Nanobody replacements against the sulfurtransferase TusA

The nanobody covered a surface of Succinivibrionaceae TusA made up of an N-terminal strand, the loop after it and one face of a helix, where leucines lay among charged side chains. All structures and outcomes described here were computed, and none was measured.

Target sequence: MSTYQLDARTLRCPEPLMLLKAKMRTIAPGDTVELLSDDPVSARDVPAYCQFIGHILIATPSSEHPHRYVVQKKSS

Starting nanobody: QVQLVESGGGSAQPGGSLRLSCAVSGSISEDLILGWFRQAPGKQRELVARIFRPIGLINYADSVKGRFTISRDNGWNTVYLQSNSLKPEDSAVYYCNVRPLSSPRGWSGNYWGQGTQVTVSS

Co-folded model of the target and the binder:
């Protein structure tokens, strides 16, 4: 189980989601990606992508981590 | 360490063309943005064009769309900027830039070339 990091802060739709999707295609099931995005659109796009594909959304931005999304690739 | 070396700058007439090249060497992450910025005297450095490795997405500044084309070789060792239909307002120092998308926590560096001058006569 590996963790990958993508710092997409300052980038804007569709760039953060495209980068996330591309990374998710190359990693193994159970691996995670930590995406940093300060694009307000990511708050809708990332959860919607995870729900549609079936990936696990482990974390969304919080006061402690204001720009961070953590997504885990689904096993099947 | 990443090293960037620009070439291909020079003088042009309005409506002319120049092809800029940036040789990229050194250890870099597999996910990164390569691009061209420019800075005219008295102005802030501005994005001209960029390409995302490895996905191939390309962005252009509105001021150059349809006139400039960014490209790269198959190995991502050289990034090009084909600058057509040049105008006096395109005169600037052009800089090659690499932005890694995976970096140590708290580090937000960019790598810059030394720049190459483009001068379009008025």
């Amino acid at each position: 189980m590996s963790t990958y990091q993508l710092d997409a802060r300052t980038l804007r739709c569709p760039e953060p989601l495209m980068l996330l999707k591309a990374k998710m295609r190359t990693i193994a099931p159970g691996d995670t990606v930590e995406l940093l995005s300060d694009d307000p659109v990511s708050a809708r796009d990332v959860p919607a992508y995870c729900q549609f594909i079936g990936h696990i959304l482990i974390a969304t931005p919080s006061s402690e981590h204001p720009h961070r999304y953590v997504v885990q690739k689904k096993s099947s | 360490q990443v090293q960037l070396v620009e070439s291909g700058g020079g003088s042009a007439q309005p409506g002319g063309s120049l092809r800029l090249s940036c040789a990229v060497s050194g250890s870099i992450s597999e996910d990164l943005i390569l691009g061209w910025f420019r800075q005219a005297p008295g102005k802030q450095r501005e994005l001209v064009a960029r390409i995302f490795r490895p996905i191939g997405l390309i962005n252009y500044a509105d001021s150059v769309k349809g006139r400039f084309t960014i490209s790269r070789d198959n190995g991502w060792n050289t990034v090009y900027l084909q600058s057509n239909s040049l105008k006096p307002e395109d005169s600037a120092v052009y800089y090659c830039n690499v932005r890694p998308l995976s970096s140590p926590r708290g580090w937000s560096g960019n790598y810059w070339g030394q720049g190459t001058q483009v001068t379009v006569s008025s």

Numbering is sequential along each chain, with no antibody scheme. At the start, the binder's CDR1 touched target Leu6, Leu11 and Lys23. CDR2 lay against the helix, its Arg50 forming a salt bridge with target Glu15, and CDR3 hydrogen-bonded to the strand and loop. Each step made replacements in the parent, the best design up to that point, and was compared with it.

Step 1. With E30V, F52K and S102Q, the design ranked far worse, and no reliable pose emerged. Binder Phe52 had packed against target Leu11, Glu15 and Leu19, while Glu30 and Ser102 contributed little contact. A charged lysine may have suited those leucines poorly, although it was not tested alone.

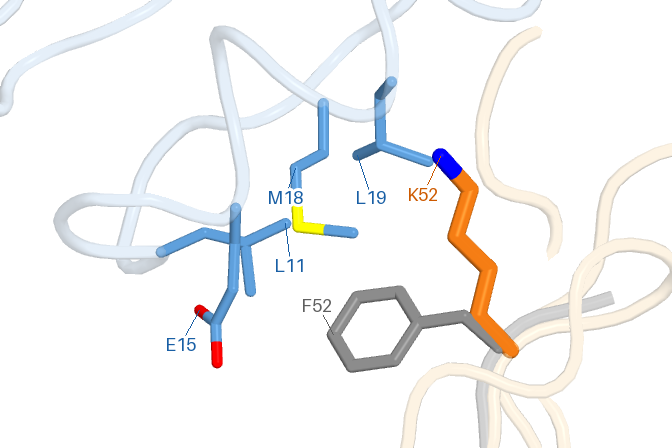
F52K overlaid on the parent's pose near Leu11, Glu15 and Leu19, with the old side chain gray, the new one orange and target residues blue. Throughout, dashed lines are the polar contacts of just the one model drawn; the description keeps to bonds found in a majority of the models.

Step 2. R50N, L57V and S102Y brought a large predicted loss, with no dependable pose. Asparagine could not preserve binder Arg50's salt bridge to target Glu15, and valine offered less reach than Leu57, which had rested on target Glu15 and Met18. Either could have mattered, as could the bulky tyrosine.

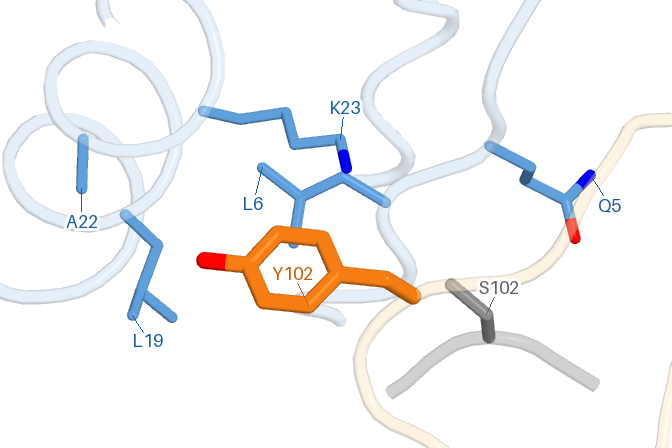
S102Y near target Gln5, Leu6 and Lys23.

Step 3. D31M ranked better and became the parent. Binder Asp31 had touched target Leu6 and formed a salt bridge with Lys23. Methionine packed against Lys23 instead, and binder Pro54 gained contact with target Leu19. Nonpolar contact with the lysine's hydrocarbon stem apparently served better here than an ion pair.

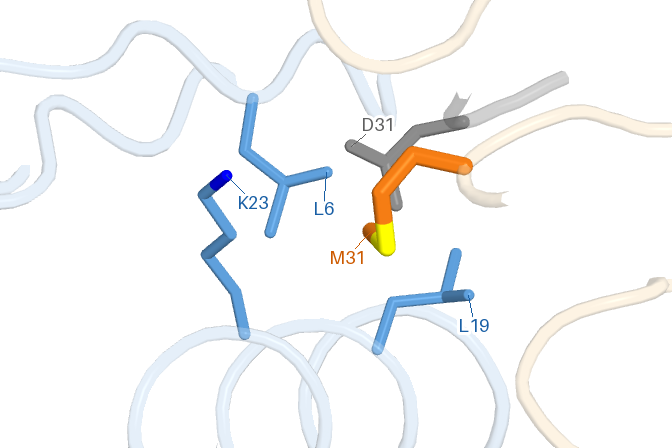
D31M beside target Leu6, Leu19 and Lys23.

Step 4. R99F was computed to be strongly unfavorable, leaving the pose uncertain. Binder Arg99 had hydrogen-bonded to target Thr10 and to the backbone of Asp7 and Arg9. A phenyl ring cannot make those bonds, which probably explained the loss.

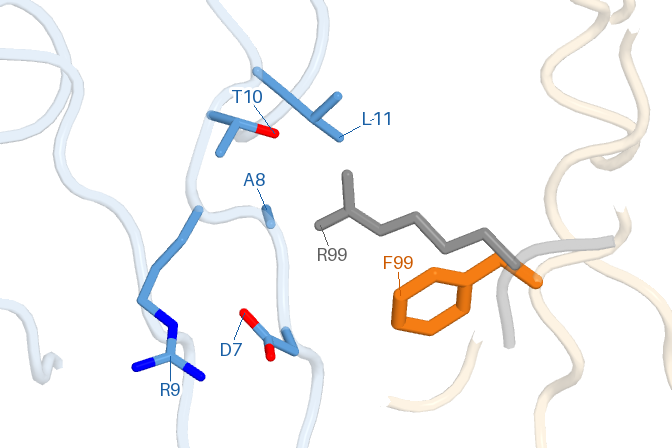
R99F overlaid on the parent's pose near target Asp7, Arg9 and Thr10.

Step 5. F52I, L57R and P104L strengthened the modelled interaction and were carried forward. Binder Ile52 kept phenylalanine's contacts. Arg57 packed along target Pro14, Glu15 and Met18 and added a second salt bridge to Glu15, while Leu104 reached target Tyr4, where proline had made no steady contact. Binder Glu30 also paired with target Lys23, although Arg99 lost its bond to Asp7. No single replacement could be credited.

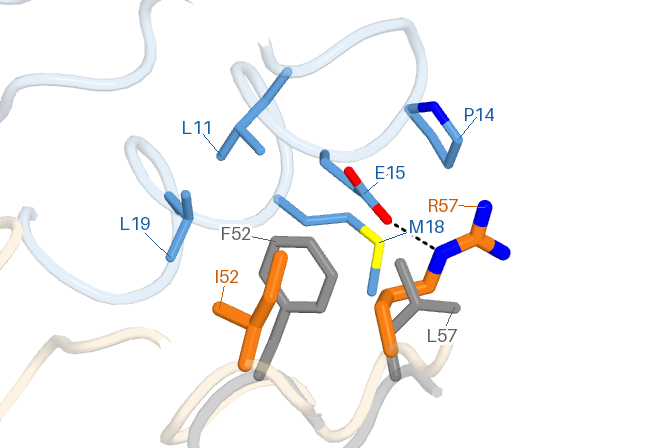
F52I and L57R among target Leu11, Pro14, Glu15, Met18 and Leu19.

Step 6. E30S, S102E and R105G gave a predicted gain and made the next parent. The salt bridge to target Lys23 moved from binder position 30 to Glu102, replacing serine's hydrogen bonds to Lys23 and the Gln5 backbone. Position 105 lost only a glancing contact. CDR3 may have been the better place from which to engage the lysine.

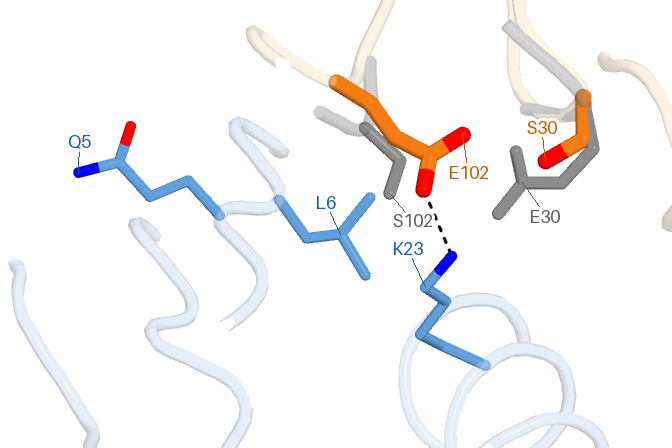
S102E and E30S near target Gln5, Leu6 and Lys23.

Step 7. After L32F, P100E, E102I and S108L, the design was predicted to bind more tightly, and all four were kept. Binder Ile102 traded the salt bridge for packing on target Leu6 and Lys23, and Leu108 made a new contact with target Asp7. Binder Met31 shifted from target Leu6 to Leu19. Positions 32 and 100 made no steady contact before or after, so the added packing was a plausible cause.

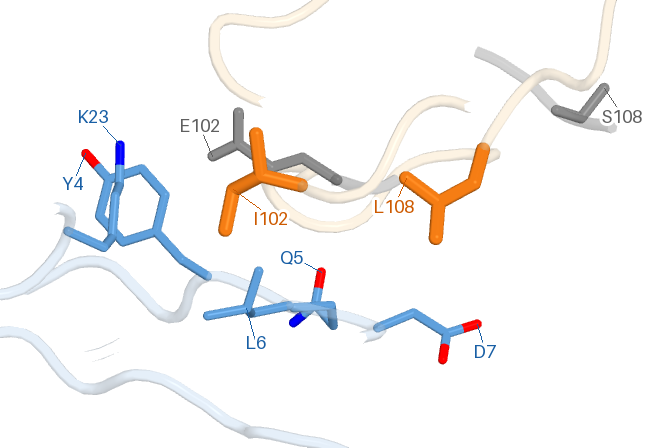
E102I and S108L near target Leu6, Asp7 and Lys23.

Step 8. F32L, R57L, I102S and L104P, all returns to starting residues, ranked far worse. Binder position 57 lost its salt bridge to target Glu15, position 104 left Tyr4, and Ser103 lost its backbone bond to Gln5. Ser102 hydrogen-bonded to target Gln5 and Lys23 in place of packing, which apparently could not offset losses on both helix and strand.

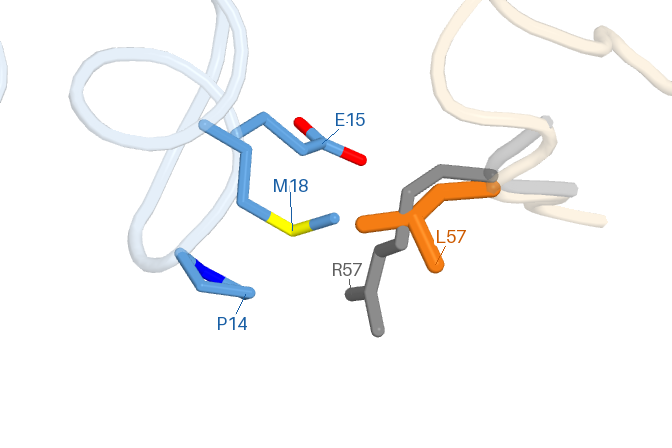
R57L beside target Pro14, Glu15 and Met18.

Step 9. With I55L, L101A, S103N and L104M, the modelled interaction became much weaker, and the binder could not be placed reliably. Binder Ile55 had covered target Glu15, Met18 and Leu19. Leu101 and Ser103 had bonded backbone to backbone with target Asp7 and Gln5, and Leu104 had touched Tyr4. Alanine's short reach toward Leu19, which Leu101 had also contacted, was one possible cause.

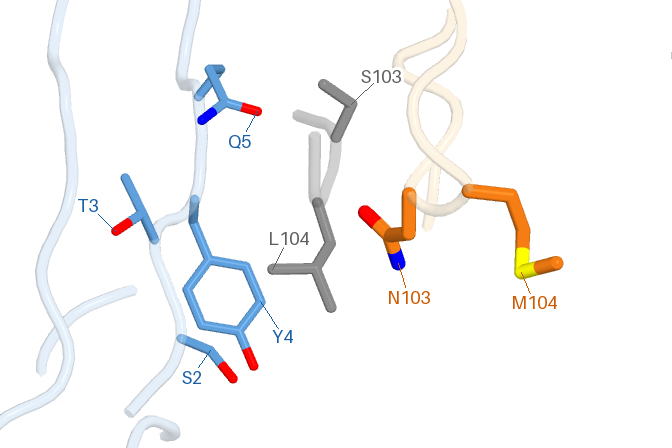
L104M and S103N overlaid on the parent's pose near target Thr3, Tyr4 and Gln5.

Step 10. I33L, R53G and L101M produced a large predicted loss. Binder Met101 retained leucine's contacts, Leu33 packed more fully on target Leu11, and position 53 still only grazed Leu19. Binder Ile55 left target Glu15, but Arg99 gained a salt bridge to Asp7. The contacts did not explain so large a drop.

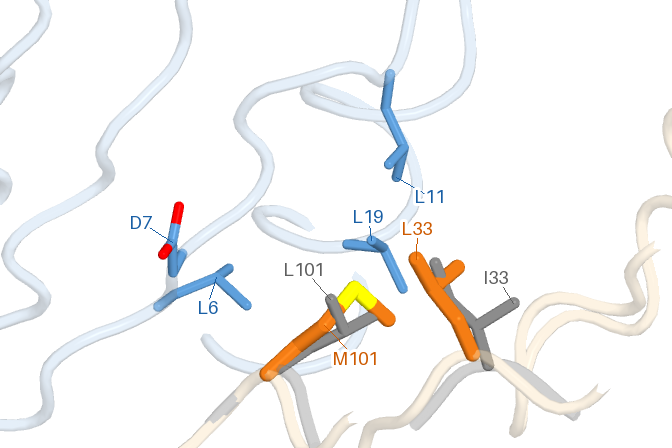
L101M and I33L near target Asp7, Leu11 and Leu19.

Step 11. I52R, R57E and G105P were computed to be very unfavorable, and the pose was unresolved. Binder Ile52 had packed on target Leu11 and Glu15, and Arg57 had paired with Glu15. Glutamate at 57 would be expected to repel that residue, while arginine at 52 put a charge beside a leucine. Proline may also have constrained CDR3.

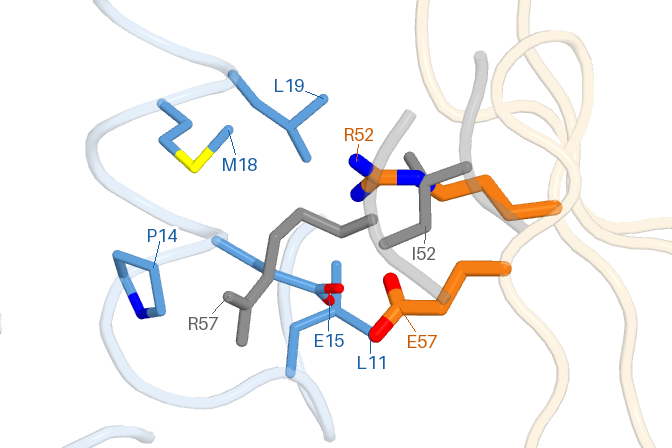
I52R and R57E near target Leu11, Glu15 and Met18.

Step 12. The variant with I52M, P54L and R99K ranked far worse and had no trustworthy pose. Binder Arg99 had bonded to target Thr10 and the Arg9 backbone. Lysine kept the charge but lacked arginine's spread of hydrogen-bond donors. The two CDR2 replacements, near target Leu11 and Leu19, could equally have disturbed the fit.

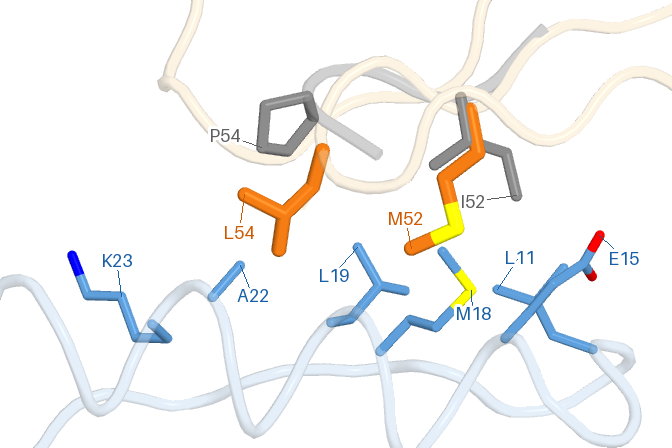
I52M and P54L overlaid on the parent's pose near target Leu11, Leu19 and Ala22.

Step 13. R53S, I102T, W107R and L108P weakened the modelled interaction. Binder Thr102 bonded to the target's Gln5 backbone but gave up packing on Leu6 and Lys23, and Pro108 only brushed Asp7. Contacts at 53 and 107 hardly changed. Binder Arg99 gained a hydrogen bond and a salt bridge to Asp7, seemingly too little to compensate.

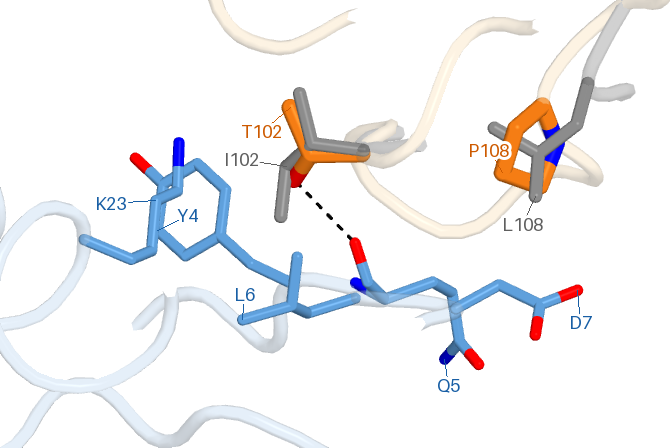
I102T and L108P near target Gln5, Leu6, Asp7 and Lys23.

Step 14. L101W alone caused a large predicted loss and left no convincing pose. Binder Leu101 had bonded through its backbone to target Asp7 while its side chain rested on Leu19. Tryptophan was probably too bulky for this space between strand and helix.

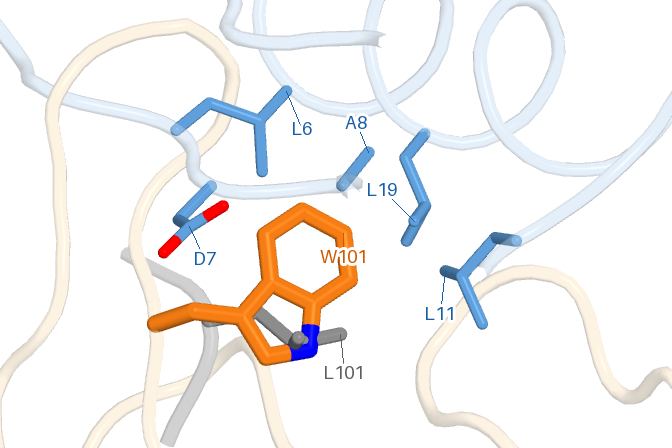
L101W overlaid on the parent's pose near target Asp7, Leu11 and Leu19.

Step 15. With R53S, E100L and I102S, the design was predicted to bind more weakly. Binder Ser102 again exchanged packing for hydrogen bonds to target Gln5 and Lys23, while positions 53 and 100 remained peripheral. Binder Leu108 left target Asp7 as Arg99 engaged it. Lost nonpolar contact was a likely contributor.

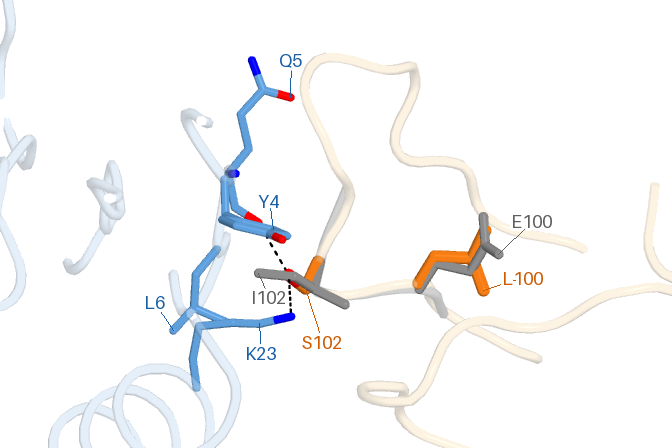
I102S and E100L near target Gln5, Leu6 and Lys23.

Step 16. L108P ranked worse. Binder Leu108 had packed against target Asp7, whereas proline only skimmed Gln5 and Asp7, and Arg99's regained bond to the Asp7 backbone did not make up for it. Leucine's reach probably mattered, though proline may also have altered the loop.

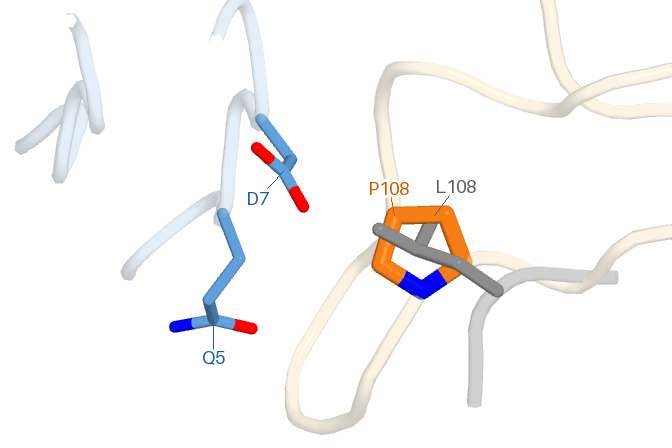
L108P beside target Gln5 and Asp7.

The design from step 7 was the best overall and ranked far above the start, with a confidently predicted interface.

Final nanobody: QVQLVESGGGSAQPGGSLRLSCAVSGSISSMFILGWFRQAPGKQRELVARIIRPIGRINYADSVKGRFTISRDNGWNTVYLQSNSLKPEDSAVYYCNVRELISLGGWLGNYWGQGTQVTVSS

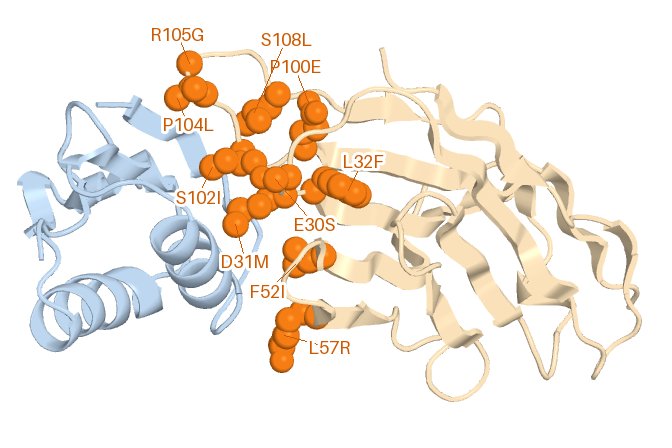
The final complex, with the target pale blue, the binder pale orange and side chains that differ from the start as orange spheres.

On the target's helix, the predictions favored binder arginines at 50 and 57 pairing with Glu15, and isoleucines at 52 and 55 covering Leu11, Met18 and Leu19. Around target Lys23, they favored nonpolar side chains, binder Met31 and Ile102, over salt bridges. Along the strand and loop, they favored Arg99 as a hydrogen-bond donor, backbone pairing from Leu101 and Ser103, and leucines at 104 and 108 against target Tyr4 and Asp7.

The clearest things to avoid, each tested alone, were phenylalanine at 99, tryptophan at 101 and proline at 108. Evidence from combined replacements also weighed against a charge at 52, losing the positive charge at 50 or 57, and small polar residues at 102.